Antibody Fv variants against a DUF3263 domain-containing protein

A tryptophan in a short loop between helices marks the site that this antibody Fv is modelled to bind on its target, a DUF3263 domain-containing protein from Pseudomonadota. All structures and binding outcomes here are computational estimates, and none has been measured.

Target sequence: MSSKEVNNARKQAHQADAELNLHLEIFGDGLAKERGWKYLLGIDAIRYYLMQKHHWTPAQLRAMSYEDLRFAMTEEIQSSTAPRDAI

Starting Fv: VH: QVQLVQSGAEVKKPGSSVKVSCKASGYNFSLQFINWVRQAPGQGLEYLGIILPRINFTNYNEKFKGRVTITADKSTSTAYMELSSLRSEDTAVYYCARLVFYDFGNEENSDVWGQGTMVTVSS VL: DVVMTQSPLSLPVTLGQPASISCRSSQSLLYIPGIEALYWFQQRPGQSPRRLIYQASYRDSGVPDRFSGSGSGTDFTLKISRVEAEDVGVYYCMQFLHTPVTFGQGTKLEIK

This is the structural model for those sequences.
């Protein structure tokens, strides 16, 4: 495999990760709107939701990567991604 | 009743490893963080790291990175902390704890500490 | 790491008199308006730590009302209005906002 082919594969993986992270932030915005949170958006809304649900600390939530937070939100994301309401 | 029960005291030689267990009961082990904290004799508390068993997420105090490993076995509701390359300054009581951000007024959703495990490193 | 600085480190108090313990953090502990990620713990001799105060000012269940917490941002105080013999032990502040979690050095409360 050429170095050009390896770098193209790396670029595609980074772009896919960025899209997943953006979708998680958009899901957080939706939570904030639904809950009426006026100063929590994006990933901060995800963290606050998890803090309220599980009573995890802010330090624990800040230590979690976007991937970790997405896994923790699996039930919520799946229940809100009905075919016509994709996030 | 919510409990964290730790393994017994250990005496170790410098350069060896120790693995402390922390068995949880009375709550959903996989959904809560287990924190590891130590206290050297006559000293204050020092944070080692955390695990969230459901997703196998760990985070370590950088001071101990490379020497500490925290794991969990969901089937037995048991967390483990292993400290390698032991030195005399690692002599301490090691605690596991489930710590929550606020108080619900019931045992199920409040802080719980293990009884502590004395690890003595003698030269 | 966020440095948590307690003062005093040793606190001899006469029974029935008030006690006050200061905790300063090197960074703000304000999570959102009204919520400070600062806890106070008590450790009696030979025992595991016990939480007294969560979010800087809220007493845990079963904690006597002679204990109170106050402060915000970087400066926090634990007060005991009338010290009793059972209050002997070491008191720690602990921050839960920044990674890693860090503790104050501890304040040893003694009856003189």
């Amino acid at each position: 495999m050429s170095s050009k082919e390896v770098n193209n594969a790396r670029k595609q993986a980074h772009q896919a990760d960025a899209e997943l992270n953006l979708h998680l932030e958009i899901f957080g915005d939706g939570l904030a709107k639904e809950r009426g949170w006026k100063y929590l958006l994006g990933i901060d809304a995800i963290r606050y939701y998890l803090m309220q649900k599980h009573h995890w600390t802010p330090a624990q939530l800040r230590a979690m990567s976007y991937e970790d937070l997405r896994f923790a939100m699996t039930e919520e994301i799946q229940s809100s991604t009905a075919p016509r309401d994709a996030i | 009743q919510v409990q964290l029960v730790q393994s017994g005291a250990e005496v170790k030689k410098p350069g060896s490893s120790v693995k402390v267990s922390c068995k949880a009961s009375g709550y959903n082990f996989s959904l809560q963080f287990i924190n590891w904290v130590r206290q050297a004799p006559g000293q204050g508390l020092e944070y080692l790291g955390i695990i969230l068993p459901r997703i196998n997420f760990t985070n370590y105090n950088e001071k101990f990175k490379g020497r500490v490993t925290i794991t969990a076995d969901k089937s037995t509701s048991t967390a483990y902390m292993e400290l390698s390359s032991l030195r005399s300054e690692d002599t301490a009581v090691y605690y596991c704890a489930r710590l929550v951000f606020y108080d619900f007024g019931n045992e199920e959703n409040s802080d719980v500490w293990g009884q502590g495990t004395m690890v003595t490193v003698s030269s | 790491d966020v440095v948590m600085t307690q003062s005093p480190l040793s606190l001899p108090v006469t029974l029935g008199q008030p006690a006050s313990i200061s905790c300063r953090s090197s960074q703000s502990l304000l999570y959102i308006p009204g919520i400070e990620a600062l806890y106070w713990f008590q450790q009696r001799p030979g025992q595991s730590p016990r939480r007294l105060i969560y979010q800087a000012s809220y007493r845990d269940s079963g904690v006597p009302d002679r204990f109170s917490g106050s402060g915000s941002g970087t400066d926090f105080t634990l007060k005991i209005s009338r010290v009793e013999a059972e209050d002997v032990g070491v008191y720690y502040c602990m921050q839960f906002l920044h990674t890693p979690v860090t503790f104050g050095q501890g304040t040893k409360l003694e009856i003189k």

Numbering is sequential along each chain. Antibody residues carry the label VH or VL, and the tryptophan is target Trp56. VH covers its loop, which includes target His55 and Thr57, and reaches across to target Asp68 and Phe71. VL meets the helix beginning at target Pro58 and a patch around target Tyr48. Each mutant is made from the reference, the best design so far, which at first is the starting Fv.

For VH Gln32 to Lys, the predicted binding outlook is negative. The glutamine, in CDR-H1, hydrogen bonds to the backbone of target His54, whereas the mutant cannot be placed reliably on the target. A longer, charged side chain may be unable to reproduce the amide's geometry.

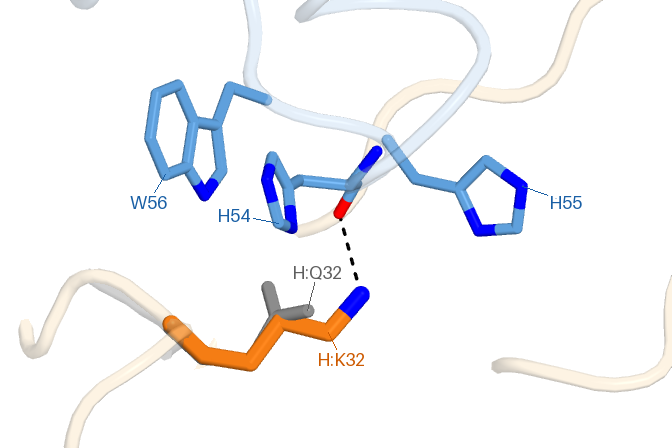
VH Gln32 to Lys, with the old side chain in gray, the new one in orange, and target His54, His55 and Trp56 in blue. In every panel, a dashed line is a polar contact in that particular model; some don't hold up in repeat predictions, and the text doesn't count them.

If VH Gln32 to His goes ahead, the reference is expected to remain the better binder. No dependable model of this complex emerges. Histidine can form hydrogen bonds, but its rigid ring may not present a donor where glutamine meets the target His54 backbone.

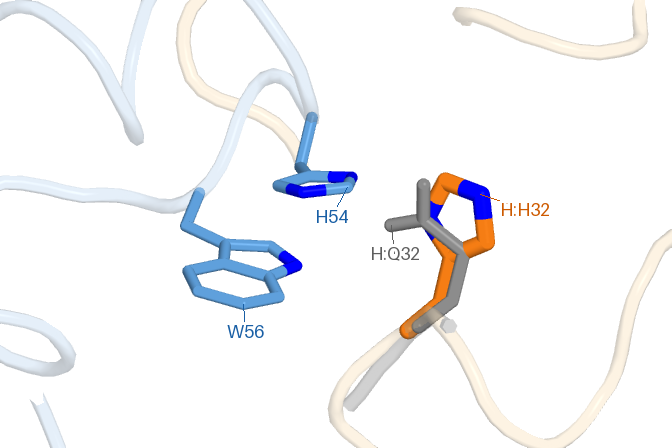
VH Gln32 to His beside target His54 and Trp56.

When VL Leu97 to Trp is modelled, the complex is destabilized. The leucine, in CDR-L3, rests against target Arg62. The tryptophan's position is uncertain, so crowding by its much larger ring is only a possible cause.

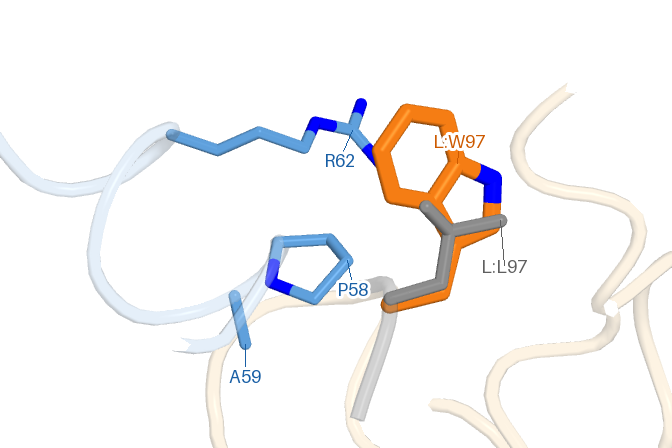
VL Leu97 to Trp with target Pro58, Ala59 and Arg62.

Relative to the reference, VH Phe33 to Tyr together with VH Phe101 to Ser is predicted to bind worse. VH Phe33, in CDR-H1, lies against target Trp56 and Gln60. VH Phe101, in CDR-H3, covers target Met51, Thr57 and Pro58, and its backbone hydrogen bonds to that of target His55. Both changes add polarity at packed positions, but the mutant has no trustworthy pose and neither can be blamed alone.

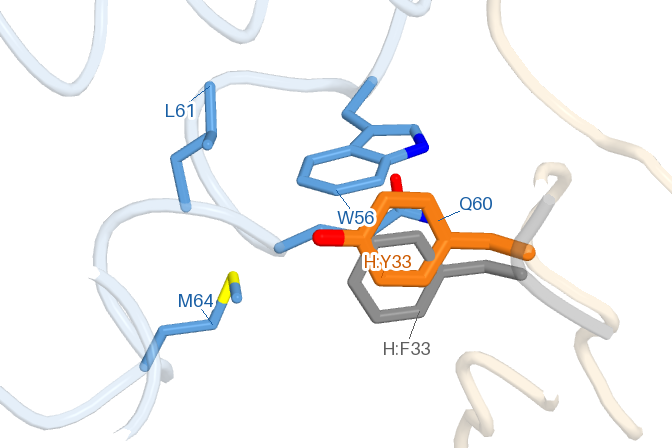
VH Phe33 to Tyr, laid onto the earlier design's pose, with target Trp56, Gln60, Leu61 and Met64.

Think of VH Phe57 to Gln as a predicted downgrade to binding. This CDR-H2 ring spreads across target Ala63, Met64 and Asp68. The mutant's arrangement is unresolved, but a flexible amide is probably a poor substitute for a flat, nonpolar face.

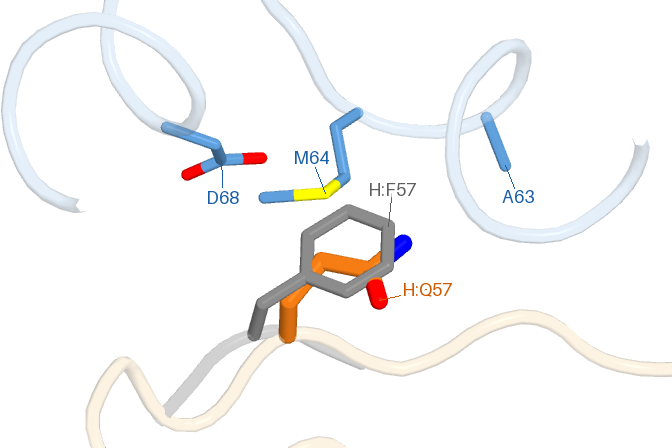
VH Phe57 to Gln near target Ala63, Met64 and Asp68.

For VL Ile32 to Leu, the computed binding outlook is neutral. Either side chain at this CDR-L1 position touches target Leu40 and Tyr48, which suggests that the patch accepts a hydrocarbon of this size with either branching pattern. The reference keeps isoleucine.

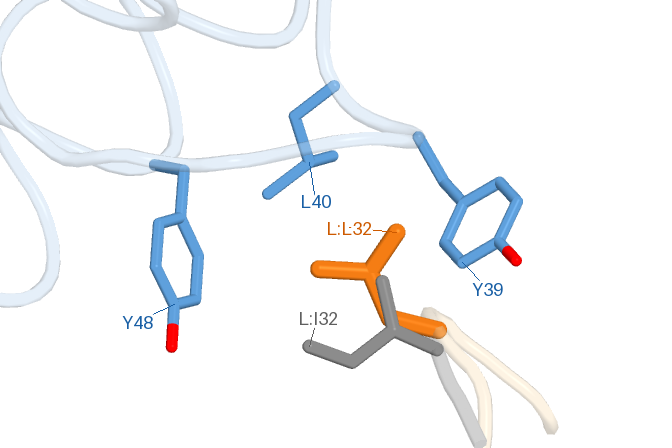
VL Ile32 to Leu with target Tyr39, Leu40 and Tyr48.

If VH Gln32 to Ile and VL Tyr31 to Val go ahead together, the reference is predicted to stay the stronger binder. Isoleucine has no polar side-chain group to bond with the target His54 backbone, and valine lacks the reach of the CDR-L1 tyrosine that covers target Met51 and Pro58. Either loss could matter, and the modelled complex is too uncertain to show new contacts.

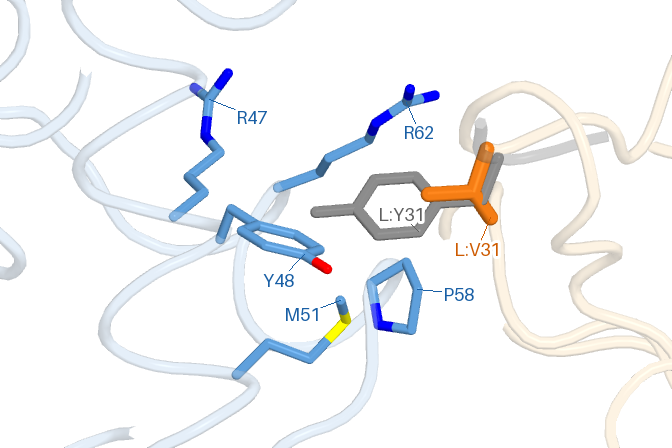
VL Tyr31 to Val among target Arg47, Tyr48, Met51, Pro58 and Arg62.

Modelling VH Phe57 to Tyr gives a less stable complex. The ring that meets target Ala63, Met64 and Asp68 gains only a hydroxyl, yet no reliable placement results. Taken with the glutamine mutant, this hints that the spot disfavors polar groups even on an aromatic ring.

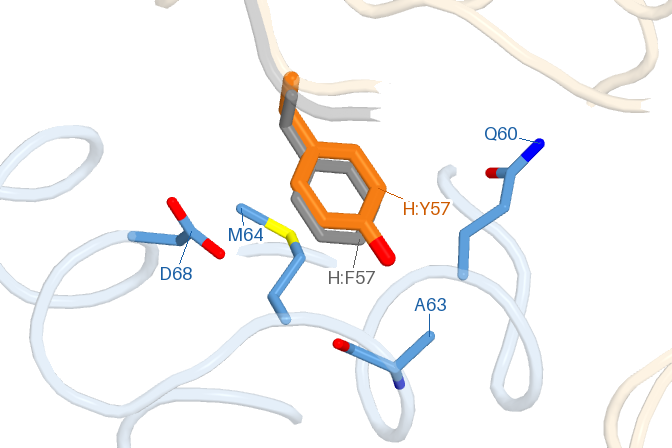
VH Phe57 to Tyr beside target Gln60, Ala63, Met64 and Asp68.

Compared with the reference, VH Asn35 to Tyr is expected to bind worse. The asparagine, at the end of CDR-H1, only grazes target Gln60, and the mutant's pose is unclear, so the contacts do not explain the result. There may be too little room for a ring at the base of the loop.

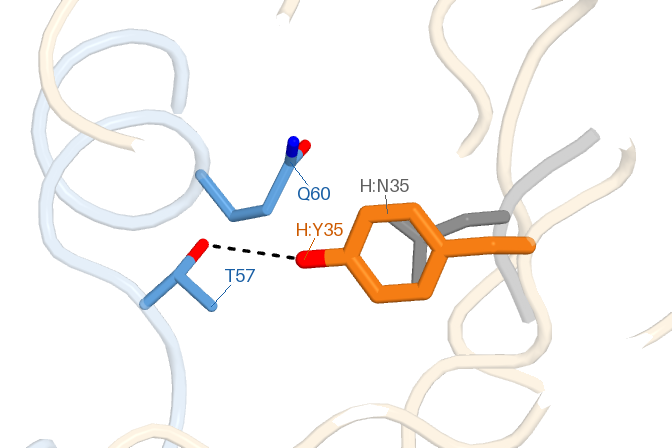
VH Asn35 to Tyr with target Thr57 and Gln60.

VH Phe33 to Leu amounts to a downgrade in predicted binding. Leucine is still hydrophobic, but it lacks the broad aromatic face that phenylalanine sets against target Trp56 and Gln60. Shape may therefore matter here, though there is no firm model of the mutant to confirm it.

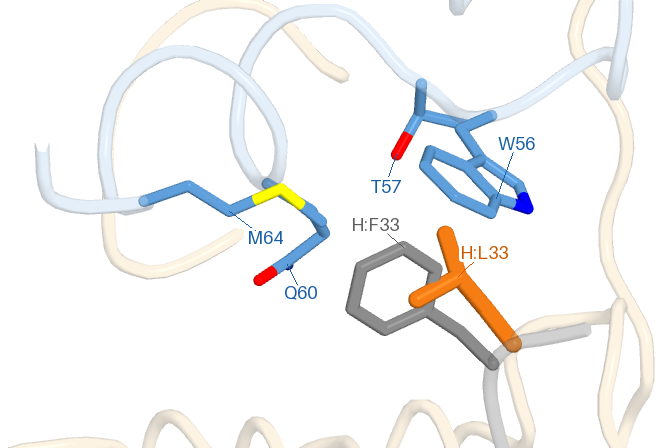
VH Phe33 to Leu near target Trp56, Thr57, Gln60 and Met64.

For VH Leu52 to Trp, the predicted outlook for binding is neutral. The CDR-H2 leucine touches target Trp56, and tryptophan extends that contact to target Met64, Phe71 and Ala72. VH Arg54 also comes to rest on target Phe71, but VL Thr99 loses its hydrogen bond to the target Ala59 backbone. The gains and the loss may offset each other, and the starting Fv remains the reference.

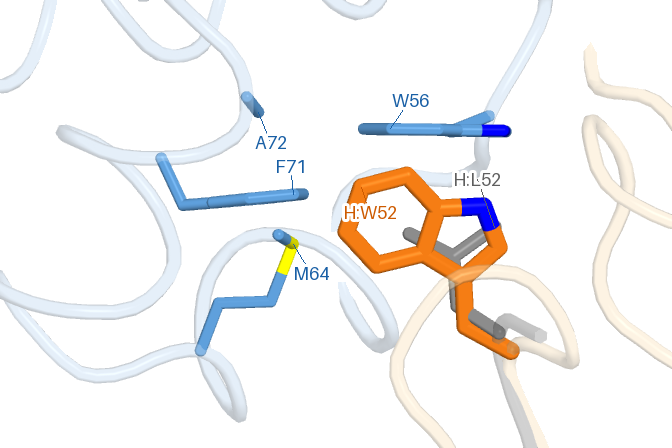
VH Leu52 to Trp with target Trp56, Met64, Phe71 and Ala72.

If VL Phe96 to Ala and VL Thr99 to Met go ahead, the reference is predicted to be outperformed as a binder by a wide margin. Both lie in CDR-L3. Alanine keeps the contact with target Thr57 and the backbone-to-backbone hydrogen bond with target Ala59, so neither needs the ring. Methionine gives up threonine's hydrogen bond to the target Ala59 backbone and instead lies along target Ala59, Gln60 and Ala63. Its flexible, nonpolar chain plausibly suits a helix face with small alanines, although the effects of the two changes cannot be separated. Both are carried into the new reference.

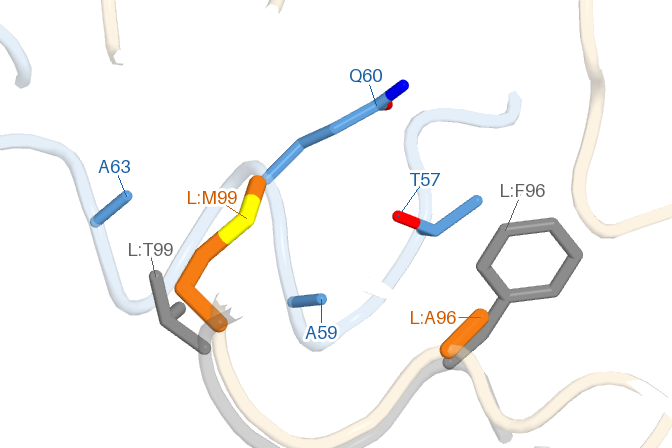
VL Phe96 to Ala and VL Thr99 to Met with target Thr57, Ala59, Gln60 and Ala63.

When VH Leu31 to Asn is modelled, the complex is stabilized. The CDR-H1 leucine hydrogen bonds to target Trp56 through its backbone. Asparagine preserves that bond, settles against target His54 and hydrogen bonds to it as well. The gain probably comes from giving the histidine a short polar partner, and this mutant becomes the reference.

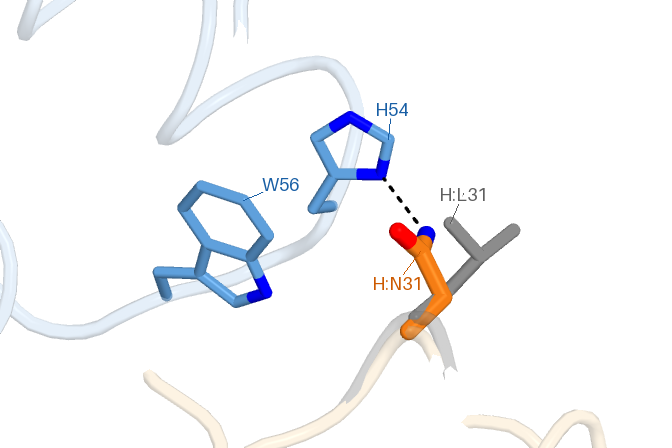
VH Leu31 to Asn beside target His54 and Trp56.

Relative to that reference, VH Phe33 to Ile is predicted to bind far worse. Isoleucine still touches target Trp56 and Gln60, and VH Asn35 gains a hydrogen bond to the latter. However, VH Asn31 and VH Gln32 both lose their hydrogen bonds to target His54. The phenyl ring may hold CDR-H1 against the target in a way that a branched side chain cannot, which would also fit the leucine result.

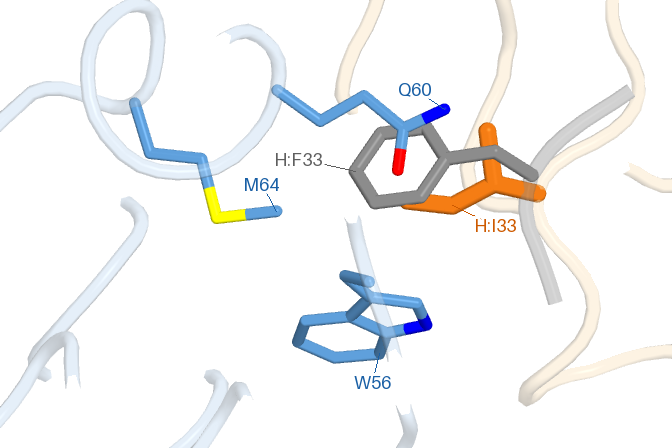
VH Phe33 to Ile with target Trp56, Gln60 and Met64.

Think of VH Phe33 to His combined with VH Arg54 to His as a large downgrade to expected binding. In the reference, the phenyl ring meets target Trp56 and Gln60, and the CDR-H2 arginine hydrogen bonds to the backbone of target Ala72. The mutant cannot be positioned with confidence. Histidine is more polar than phenylalanine and shorter than arginine, so either change could contribute, and neither is kept.

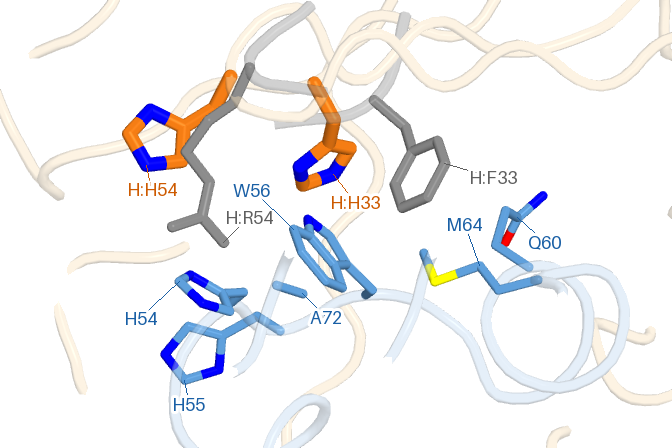
VH Phe33 to His and VH Arg54 to His among target His54, His55, Trp56, Gln60, Met64 and Ala72.

For VH Phe101 to Ala, the predicted binding outlook is positive. Alanine gives up the ring's contacts with target Thr57 and Pro58, but stays against target Met51 and now touches target His55 while keeping the backbone hydrogen bond to it. Elsewhere, VH Tyr102 gains a hydrogen bond to the target Met51 backbone, VL Ile35 reaches the same methionine, and VH Phe33 meets target Met64. Removing bulk may let the surrounding loops seat more closely. The earlier mutant with serine here may have suffered from its hydroxyl, its accompanying VH Tyr33 or its different background. The alanine is carried forward.

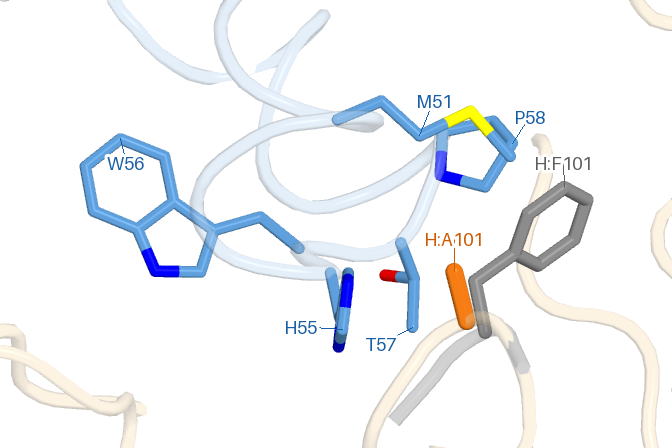
VH Phe101 to Ala with target Met51, His55, Trp56, Thr57 and Pro58.

The best design overall combines VH Leu31 to Asn, VH Phe101 to Ala, VL Phe96 to Ala and VL Thr99 to Met. It is predicted to bind far better than the starting Fv, and its interface is modelled with confidence.

Final Fv: VH: QVQLVQSGAEVKKPGSSVKVSCKASGYNFSNQFINWVRQAPGQGLEYLGIILPRINFTNYNEKFKGRVTITADKSTSTAYMELSSLRSEDTAVYYCARLVAYDFGNEENSDVWGQGTMVTVSS VL: DVVMTQSPLSLPVTLGQPASISCRSSQSLLYIPGIEALYWFQQRPGQSPRRLIYQASYRDSGVPDRFSGSGSGTDFTLKISRVEAEDVGVYYCMQALHMPVTFGQGTKLEIK

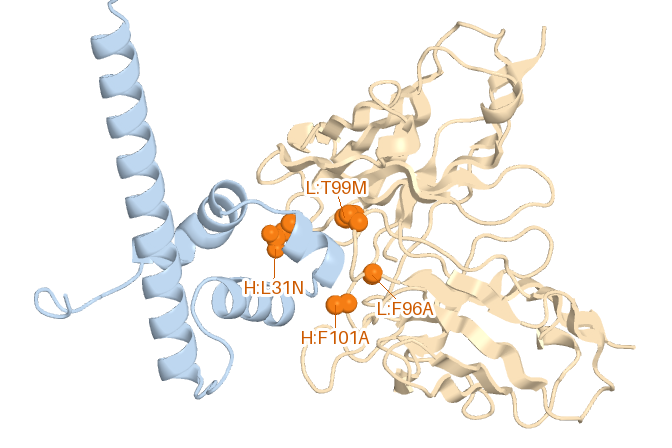
The whole final complex, with the target in pale blue, the Fv in pale orange and the side chains that differ from the start as orange spheres.

Against this target, the predictions favor phenylalanine at VH 33, over target Trp56, Gln60 and Met64, and at VH 57, over target Ala63, Met64 and Asp68. They favor amides, VH Asn31 and Gln32, as hydrogen-bonding partners for target His54. Where the antibody's backbone pairs with the target's, a small side chain appears sufficient: alanine is favored at VH 101, and at VL 96 in combination with a long, nonpolar methionine at VL 99. VH Arg54, VH Tyr102, VL Tyr31 and VL Leu97 supply further modelled contacts, while VL 32 accepts isoleucine or leucine and VH 52 accepts leucine or tryptophan.

The predictions argue against aliphatic replacements at VH 33, polar groups at VH 57, lysine or histidine at VH 32, and large rings at VH 35 or VL 97. More polar rings at VH 33 also fare poorly, though they appear only alongside other changes. Added bulk brings no assured benefit, and the favored designs keep the phenyl rings and the hydrogen bonds around the target's tryptophan loop in place together.